Mutating a minibinder against a low-complexity protein from Poribacteria

The target was a low-complexity protein from a Poribacteria bacterium, possibly a single domain of it.

Target sequence: MARAPQRVKIQPWSVLRFARLREADLSGSDLRFAVLRYADLSQAVLADANLSGAELFGARLCGSDLSGADAREADVRQADLRDATLDGVRFQGAKYDDGSIFPDGFDPAENAMTRVPSPWARGGAGA

Starting binder: MKSEVLKGVSEEDIEFMLKLVEEAFEIMKSKKVDKNLSKEERYDKFSRIFIDILIENSDRLRKLDLSDEVYDYFAKLYLKKIDEYFEKLKQ

Computed backbone of the complex, before any changes:
Amino acid sequence: MARAPQRVKIQPWSVLRFARLREADLSGSDLRFAVLRYADLSQAVLADANLSGAELFGARLCGSDLSGADAREADVRQADLRDATLDGVRFQGAKYDDGSIFPDGFDPAENAMTRVPSPWARGGAGA
Amino acid sequence: MKSEVLKGVSEEDIEFMLKLVEEAFEIMKSKKVDKNLSKEERYDKFSRIFIDILIENSDRLRKLDLSDEVYDYFAKLYLKKIDEYFEKLKQ
Repeated sequence: MARAPQRVKIQPWSVLRFARLREADLSGSDLRFAVLRYADLSQAVLADANLSGAELFGARLCGSDLSGADAREADVRQADLRDATLDGVRFQGAKYDDGSIFPDGFDPAENAMTRVPSPWARGGAGA
Repeated sequence: MKSEVLKGVSEEDIEFMLKLVEEAFEIMKSKKVDKNLSKEERYDKFSRIFIDILIENSDRLRKLDLSDEVYDYFAKLYLKKIDEYFEKLKQ
């Protein structure tokens, strides 16, 4: 039984914390600077979407299709990208940390991403 | 020990968030853990548990409209409980 992705209309700077966007069709969408922290985008179609500057901290992106997306300067710290399709994604300047989970064989350093510790990182002065 | 971050957050919402912290902590304890993990390794390894619990409660949390600083506060509380747990394991 197949489910077609649901098309969702979203615009830059949208505030979508905790949004339930599982299997959503966001292909080609303009999501620049969108706040998608803790959003569930599992299996969403984001092919050719513009995610530059988007905040994806903690977002669930398991199995999503990001083919050709522009994710420059996006924040994917703590994001779960297991089994995501990342072919042709532009990641220059995107932030990741050791809590970011990438598909097998993907190396964020080789994709011009910047390791930036999460705000949850502990230090003597971090609280 | 109520932080200024929690100013304006209802007692009911604080108790809800503490419940989520406890759920994440119980899940963390149920895993087979290497007691020799560094604090940094624990941080990165176990934060996903708390995040997933937040996502599973997204319908309610969206309605609460809590600030990012509130979520950071409870995440740090959860991680502190993990540190205390690992200190006991070394005892």

All structures and binding outcomes here came from computational prediction, and none was measured.

Round 1 changed the binder's Asp44 to Ala. This helix 2 aspartate had rested against the target's Asp98, pairing like charges. With the mutation, predicted binding improved. Alanine kept the contact and probably helped by removing the repulsion. This variant became the working design.

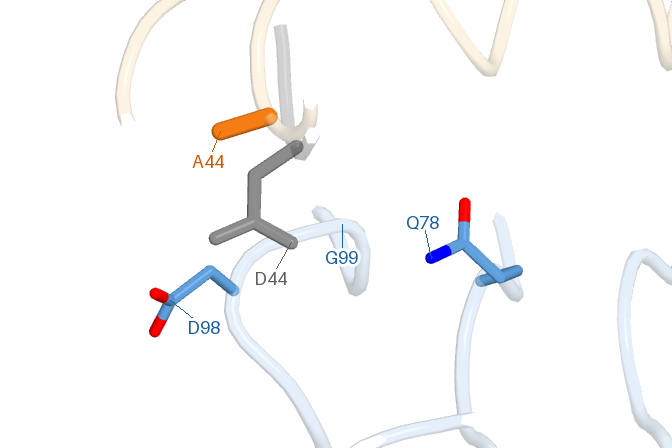
Asp44 to Ala near the target's Gln78, Asp98 and Gly99, with the old side chain gray, the new one orange and target residues blue. Each close-up shows one of several predicted models, with close polar atoms joined by dashes; the text goes by what most predictions agree on, which may be fewer bonds.

Round 2 took Arg62 to Ala on helix 2. The arginine had leaned on the target's Phe18 and hydrogen-bonded to its backbone, close to the like-charged Arg20. The variant was predicted to track the working design closely and was not kept. Alanine only grazed the target's Arg17 and Phe18, so relief from repulsion may have offset the lost contacts.

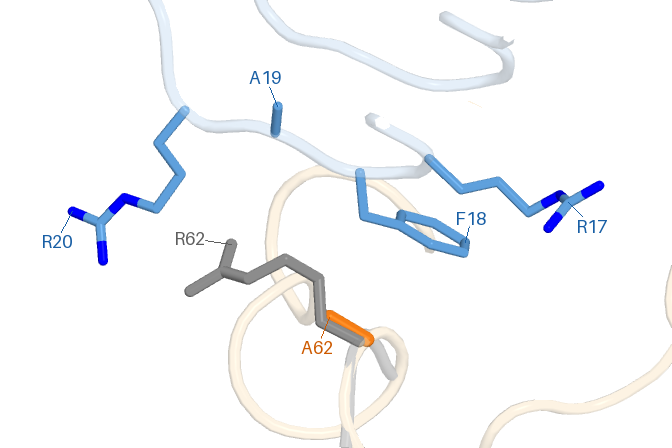
Arg62 to Ala beside the target's Arg17, Phe18 and Arg20.

Round 3 tried Ile55 to Phe, where helix 2 met the target's Tyr38, Asp40 and Arg60. Modelled engagement of the target waned, and isoleucine stayed. The ring also reached the target's Ala39 and Ala59, but the binder's Arg48 lost its hydrogen bond to Gly58, finding Gly99 instead, and its Ile51 left Tyr38. The extra bulk probably disturbed these neighbors.

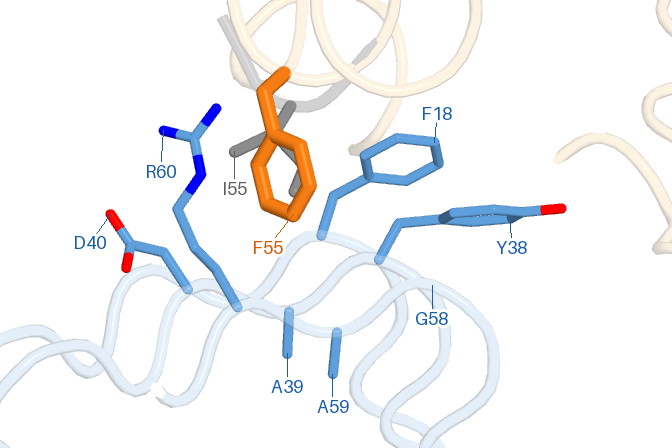
Ile55 to Phe among the target's Tyr38, Asp40 and Arg60.

Round 4 changed Arg48 to Ala. From helix 2, the arginine had hydrogen-bonded to the target backbone at Gly58 and Gln78, despite the nearby positive charge of Arg60. The predicted outcome was a steep decline, and the mutation was dropped. Alanine scarcely reached Gln78, and the binder's Glu56 lost its salt bridge to Arg60. Arginine's long reach to the backbone apparently anchored this stretch.

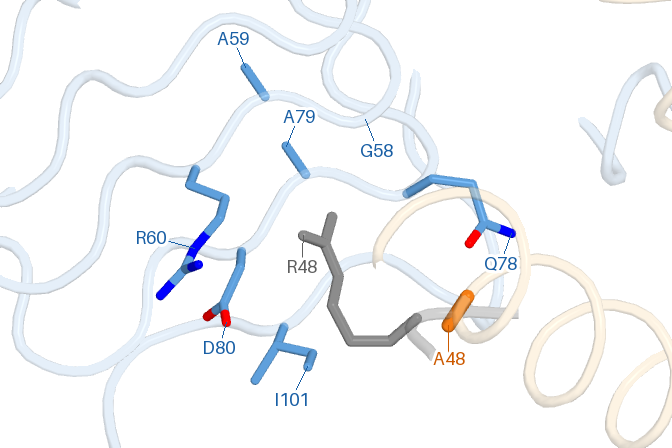
Arg48 to Ala facing the target's Gly58, Arg60 and Gln78.

Round 5 took Leu54 to Met, at a helix 2 position lying against the target's Phe18 and Tyr38. Afterward, the binder was predicted to bind about as strongly as before, so leucine remained. Methionine covered the same rings, suggesting that either hydrophobic chain would serve.

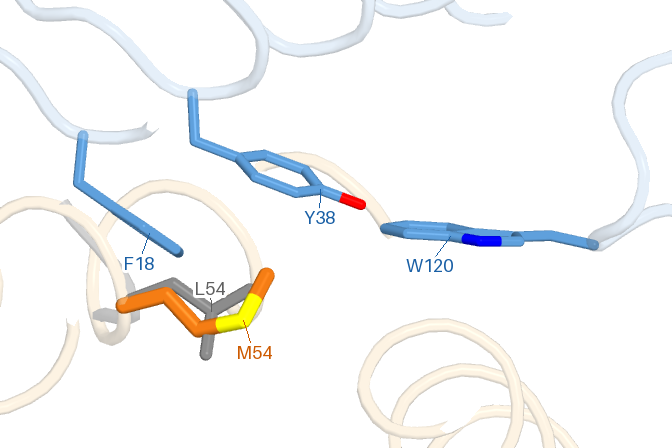
Leu54 to Met near the target's Phe18, Tyr38 and Trp120.

Round 6 tested Asp59 to Glu. This helix 2 aspartate had formed a salt bridge with the target's Arg20. The mutation yielded a binder equivalent to the working design in the model and was set aside. The longer acid preserved the bridge, and the loss of the hydrogen bond from the binder's Arg62 to the target's Phe18 had no evident cost.

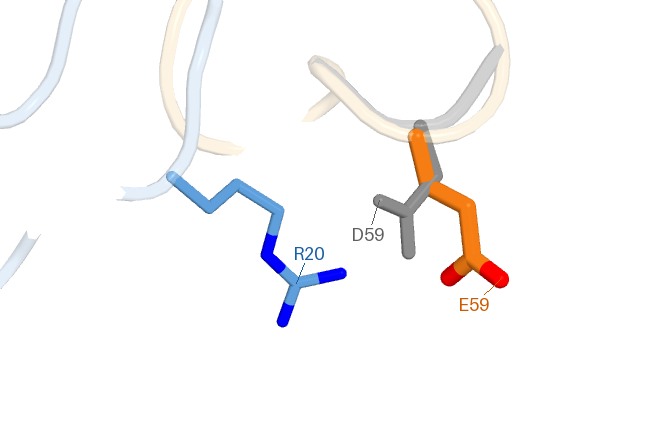
Asp59 to Glu beside the target's Arg20.

Round 7 returned to that salt bridge and changed Asp59 to Val. Predicted binding held steady, and aspartate was retained. Valine simply rested on Arg20, while the binder's Arg62 moved its backbone hydrogen bond from the target's Phe18 to Arg17. Taken with round 6, this suggested that the charge at position 59 was dispensable.

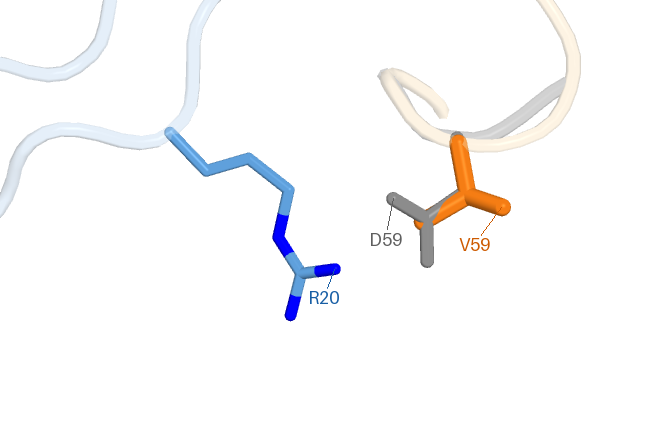
Asp59 to Val beside the target's Arg20.

Round 8 tried Ile51 to Leu on helix 2, where isoleucine sat among the target's Tyr38, Gly58, Gln78 and Trp120. The variant was expected to match the working design and was not adopted. Leucine touched the same residues, so the exact branching seemed unimportant.

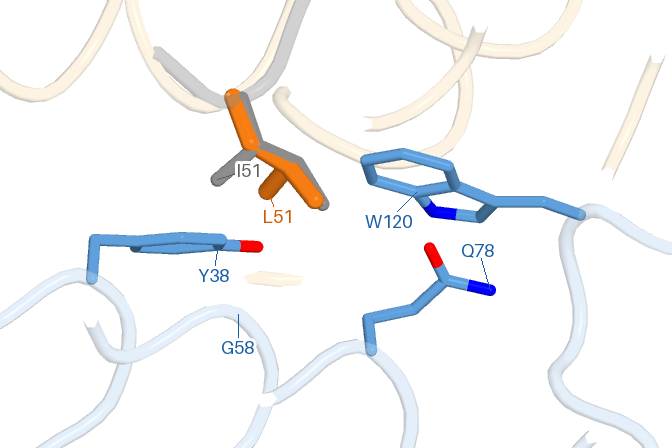
Ile51 to Leu among the target's Tyr38, Gly58, Gln78 and Trp120.

Round 9 changed Asp72 to Tyr on helix 3. The aspartate had touched the target's Pro119 and Trp120, hydrogen-bonding to the latter. Predicted engagement intensified. Tyrosine still lay against both, added the target's Phe57 and hydrogen-bonded to its Arg37, while the binder's Ser47 picked up a hydrogen bond to Trp120. An aromatic ring with a polar tip probably suited this ring-rich patch better than a small acid. The working design now carried Ala44 and Tyr72.

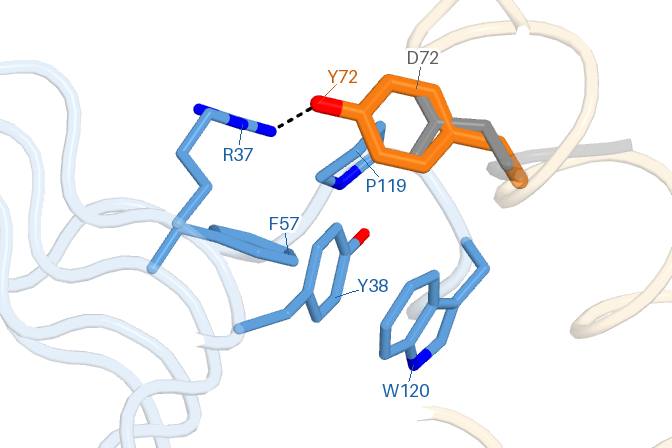
Asp72 to Tyr among the target's Arg37, Phe57, Pro119 and Trp120.

Round 10 took Ile55 to His, revisiting the helix 2 contact with the target's Tyr38, Asp40 and Arg60. The computed result was a sharp decline, and the mutation was discarded. Histidine left Asp40 and hydrogen-bonded to the target's Gly58 backbone, which the binder's Arg48 again gave up. Both rings tried here had disturbed Arg48, suggesting that the site preferred a compact aliphatic chain.

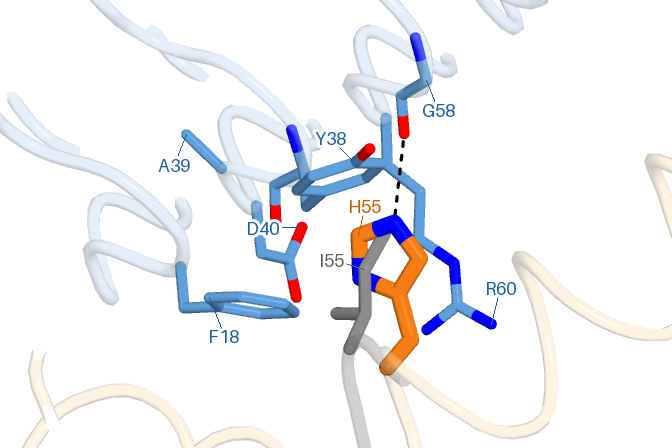
Ile55 to His near the target's Tyr38, Asp40, Gly58 and Arg60.

Round 11 tested Asp52 to Glu, at a helix 2 salt bridge with the target's Arg60. Following the mutation, modelled binding was about as strong as before, and aspartate stayed. Glutamate kept the bridge but came near the target's negative Asp80, so its extra length appeared to offer nothing.

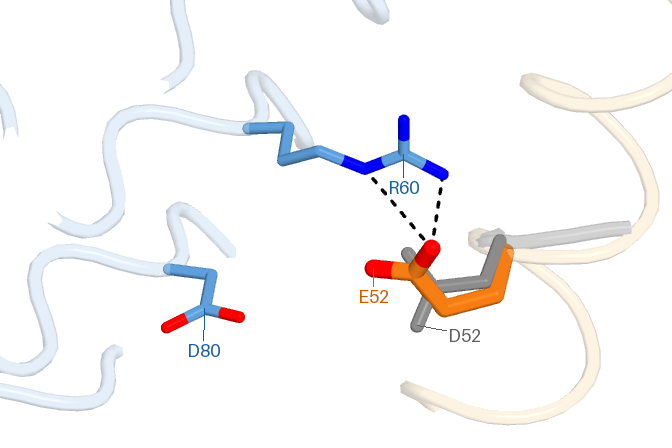
Asp52 to Glu near the target's Arg60 and Asp80.

Round 12 changed Ala75 to Ile, where helix 3 touched the target's Trp120. This yielded a binder predicted to equal the working design, and it was not carried forward. Isoleucine met Trp120 too, but the binder's Ser47 shifted from that ring to the target's Gln78, perhaps trading one contact for another.

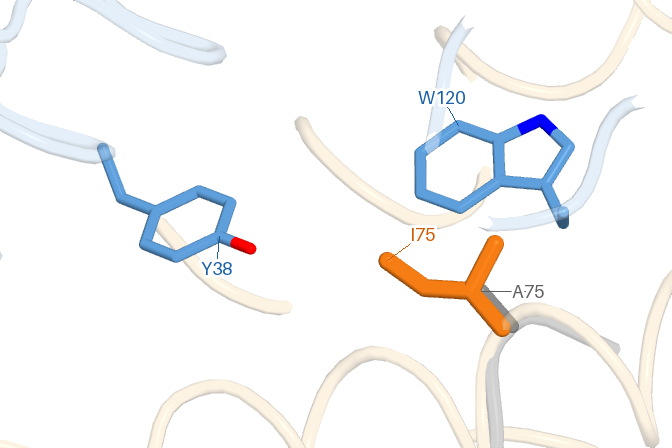
Ala75 to Ile near the target's Tyr38 and Trp120.

Round 13 tried Asp68 to Leu. The helix 3 aspartate had made salt bridges with the target's Arg17 and Arg37. With leucine, predicted binding weakened greatly, and the working design stood. Leucine still touched Arg37 but could not pair with its charge, and the binder's Tyr72 lost its hydrogen bond there. Although the binder's Asp65 picked up Arg17, these arginines seemed to need an acid at position 68.

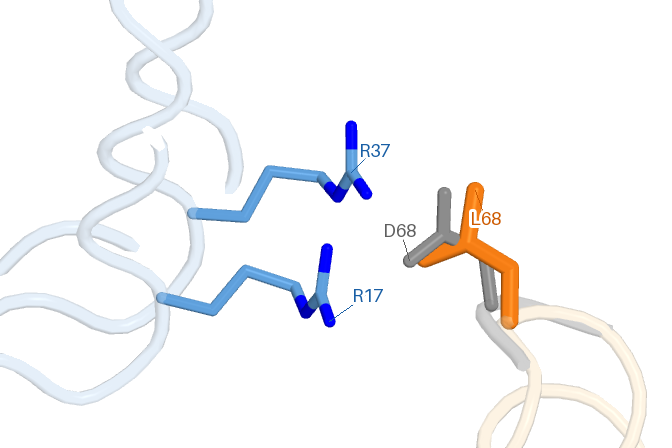
Asp68 to Leu facing the target's Arg17 and Arg37.

Round 14 took Leu61 to Lys, at a helix 2 contact with the target's Phe18. The variant was predicted to fall far short of the working design and was dropped. Lysine found no lasting partner, and the binder's Ile51 and Leu54 both left the target's Tyr38. A charge probably disrupted this hydrophobic patch.

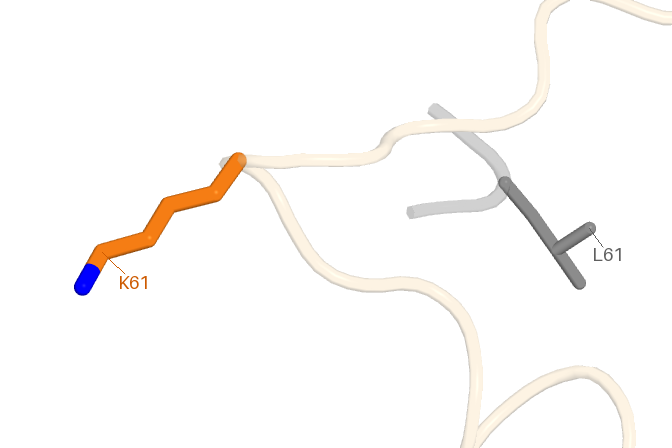
Leu61 to Lys, with the old binder laid onto the new pose and no target residue close enough to draw.

Round 15 changed Ala75 to Gln, again at the helix 3 contact with the target's Trp120. Modelled engagement persisted essentially unchanged, so alanine remained. Glutamine touched the ring, while the binder's Ser47 and Ile51 drew away from it. As with isoleucine, a larger side chain seemed only to redistribute contacts.

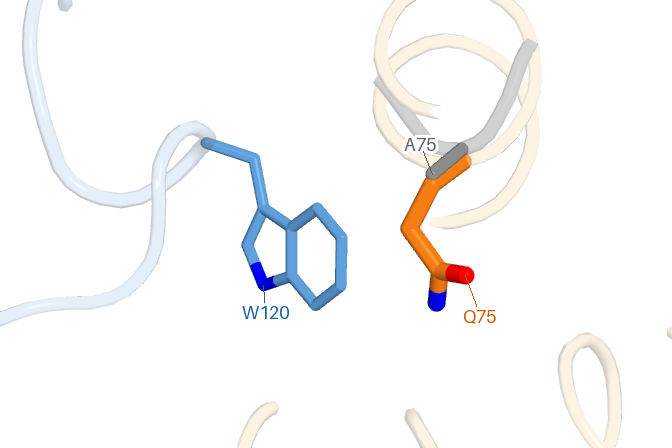
Ala75 to Gln against the target's Trp120.

Round 16 tested Lys76 to Gln. This helix 3 lysine had also lain against the target's Trp120. The predicted outcome was a decline, and lysine was kept. Glutamine still met the ring, but the binder's Ser47 lost it and Ile51 lost the target's Tyr38. Similar losses had been tolerated elsewhere, so the contacts did not clearly explain the drop.

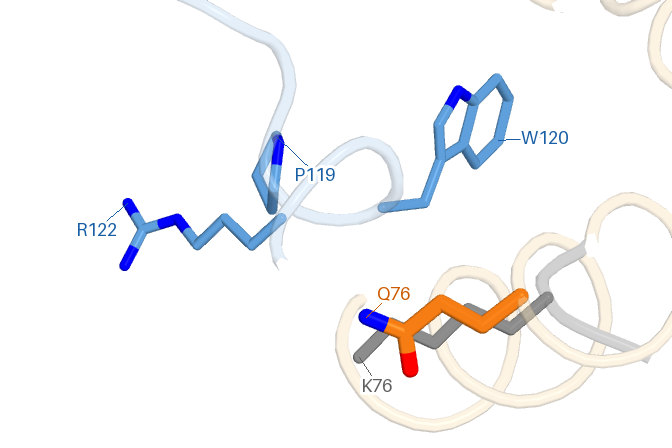
Lys76 to Gln near the target's Pro119, Trp120 and Arg122.

Round 17 tried Glu40 to Ala on helix 2. The glutamate had formed a salt bridge with the target's Arg115 while sitting near its like-charged Asp98. The binder was then predicted to bind about as well as before, and the mutation was left out. Alanine touched the target's Gly124 and Ala125 instead. The lost attraction and lost repulsion may have cancelled.

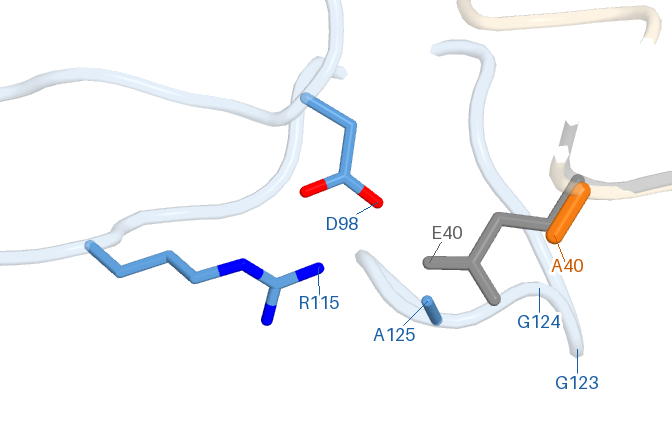
Glu40 to Ala near the target's Asp98, Arg115, Gly124 and Ala125.

Round 18 changed Leu79 to Lys, where helix 3 rested on the target's Trp120. The mutation yielded a much looser binder in the model and was not kept. Lysine still touched the ring and hydrogen-bonded to the target backbone at Pro119, Trp120 and Arg122, but the binder's Ser47 lost its hydrogen bond to Trp120 and Lys76 left the ring. The new bonds apparently could not replace leucine's nonpolar fit.

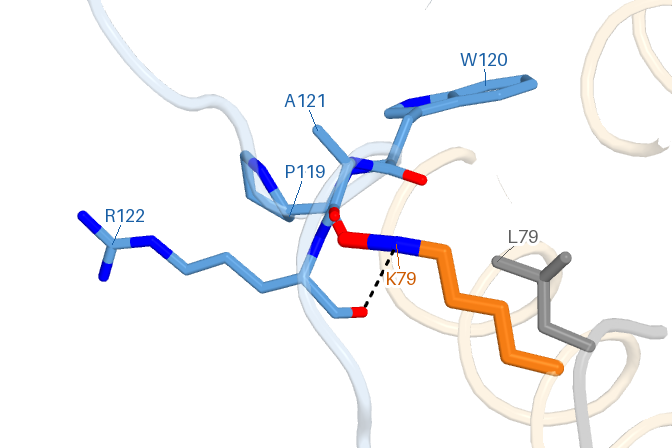
Leu79 to Lys beside the target's Pro119, Trp120 and Arg122.

The best design overall came from round 9, combining Asp44 to Ala with Asp72 to Tyr. It was predicted to bind far better than the starting binder, and its interface was modelled with confidence.

Final binder: MKSEVLKGVSEEDIEFMLKLVEEAFEIMKSKKVDKNLSKEERYAKFSRIFIDILIENSDRLRKLDLSDEVYYYFAKLYLKKIDEYFEKLKQ

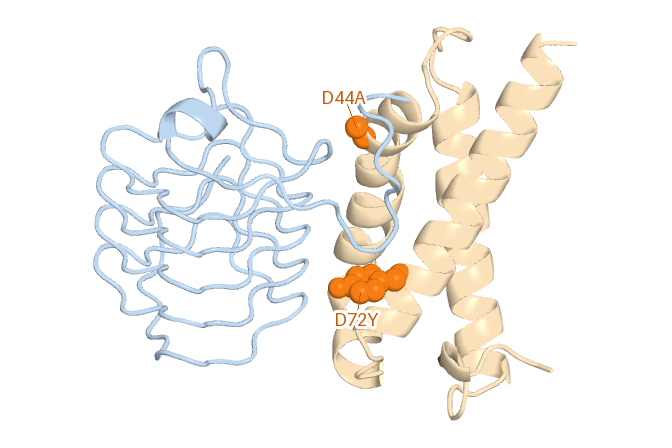
The final complex, with the target pale blue, the binder pale orange and the side chains that differ from the start as orange spheres.

Against this target's loops, the predictions favored nonpolar cover for the exposed rings, supported by well-placed polar anchors. On binder helix 2, that meant Leu61 on the target's Phe18, aliphatic chains at 51, 54 and 55 around its Tyr38, Arg48 reaching its backbone at Gly58 and Gln78, and a small neutral residue at 44 opposite its Asp98. On helix 3, they favored an acid at 68 for the target's Arg17 and Arg37, tyrosine at 72 spanning its Arg37, Phe57 and Trp120, and Lys76 and Leu79 against Trp120.

Binder positions 40, 52, 59, 62 and 75 tolerated the substitutions tried. The predictions argued against an acid at 44, rings at 55, lysine at 61 or 79, glutamine at 76, and removing the Arg48 or Asp68 anchors.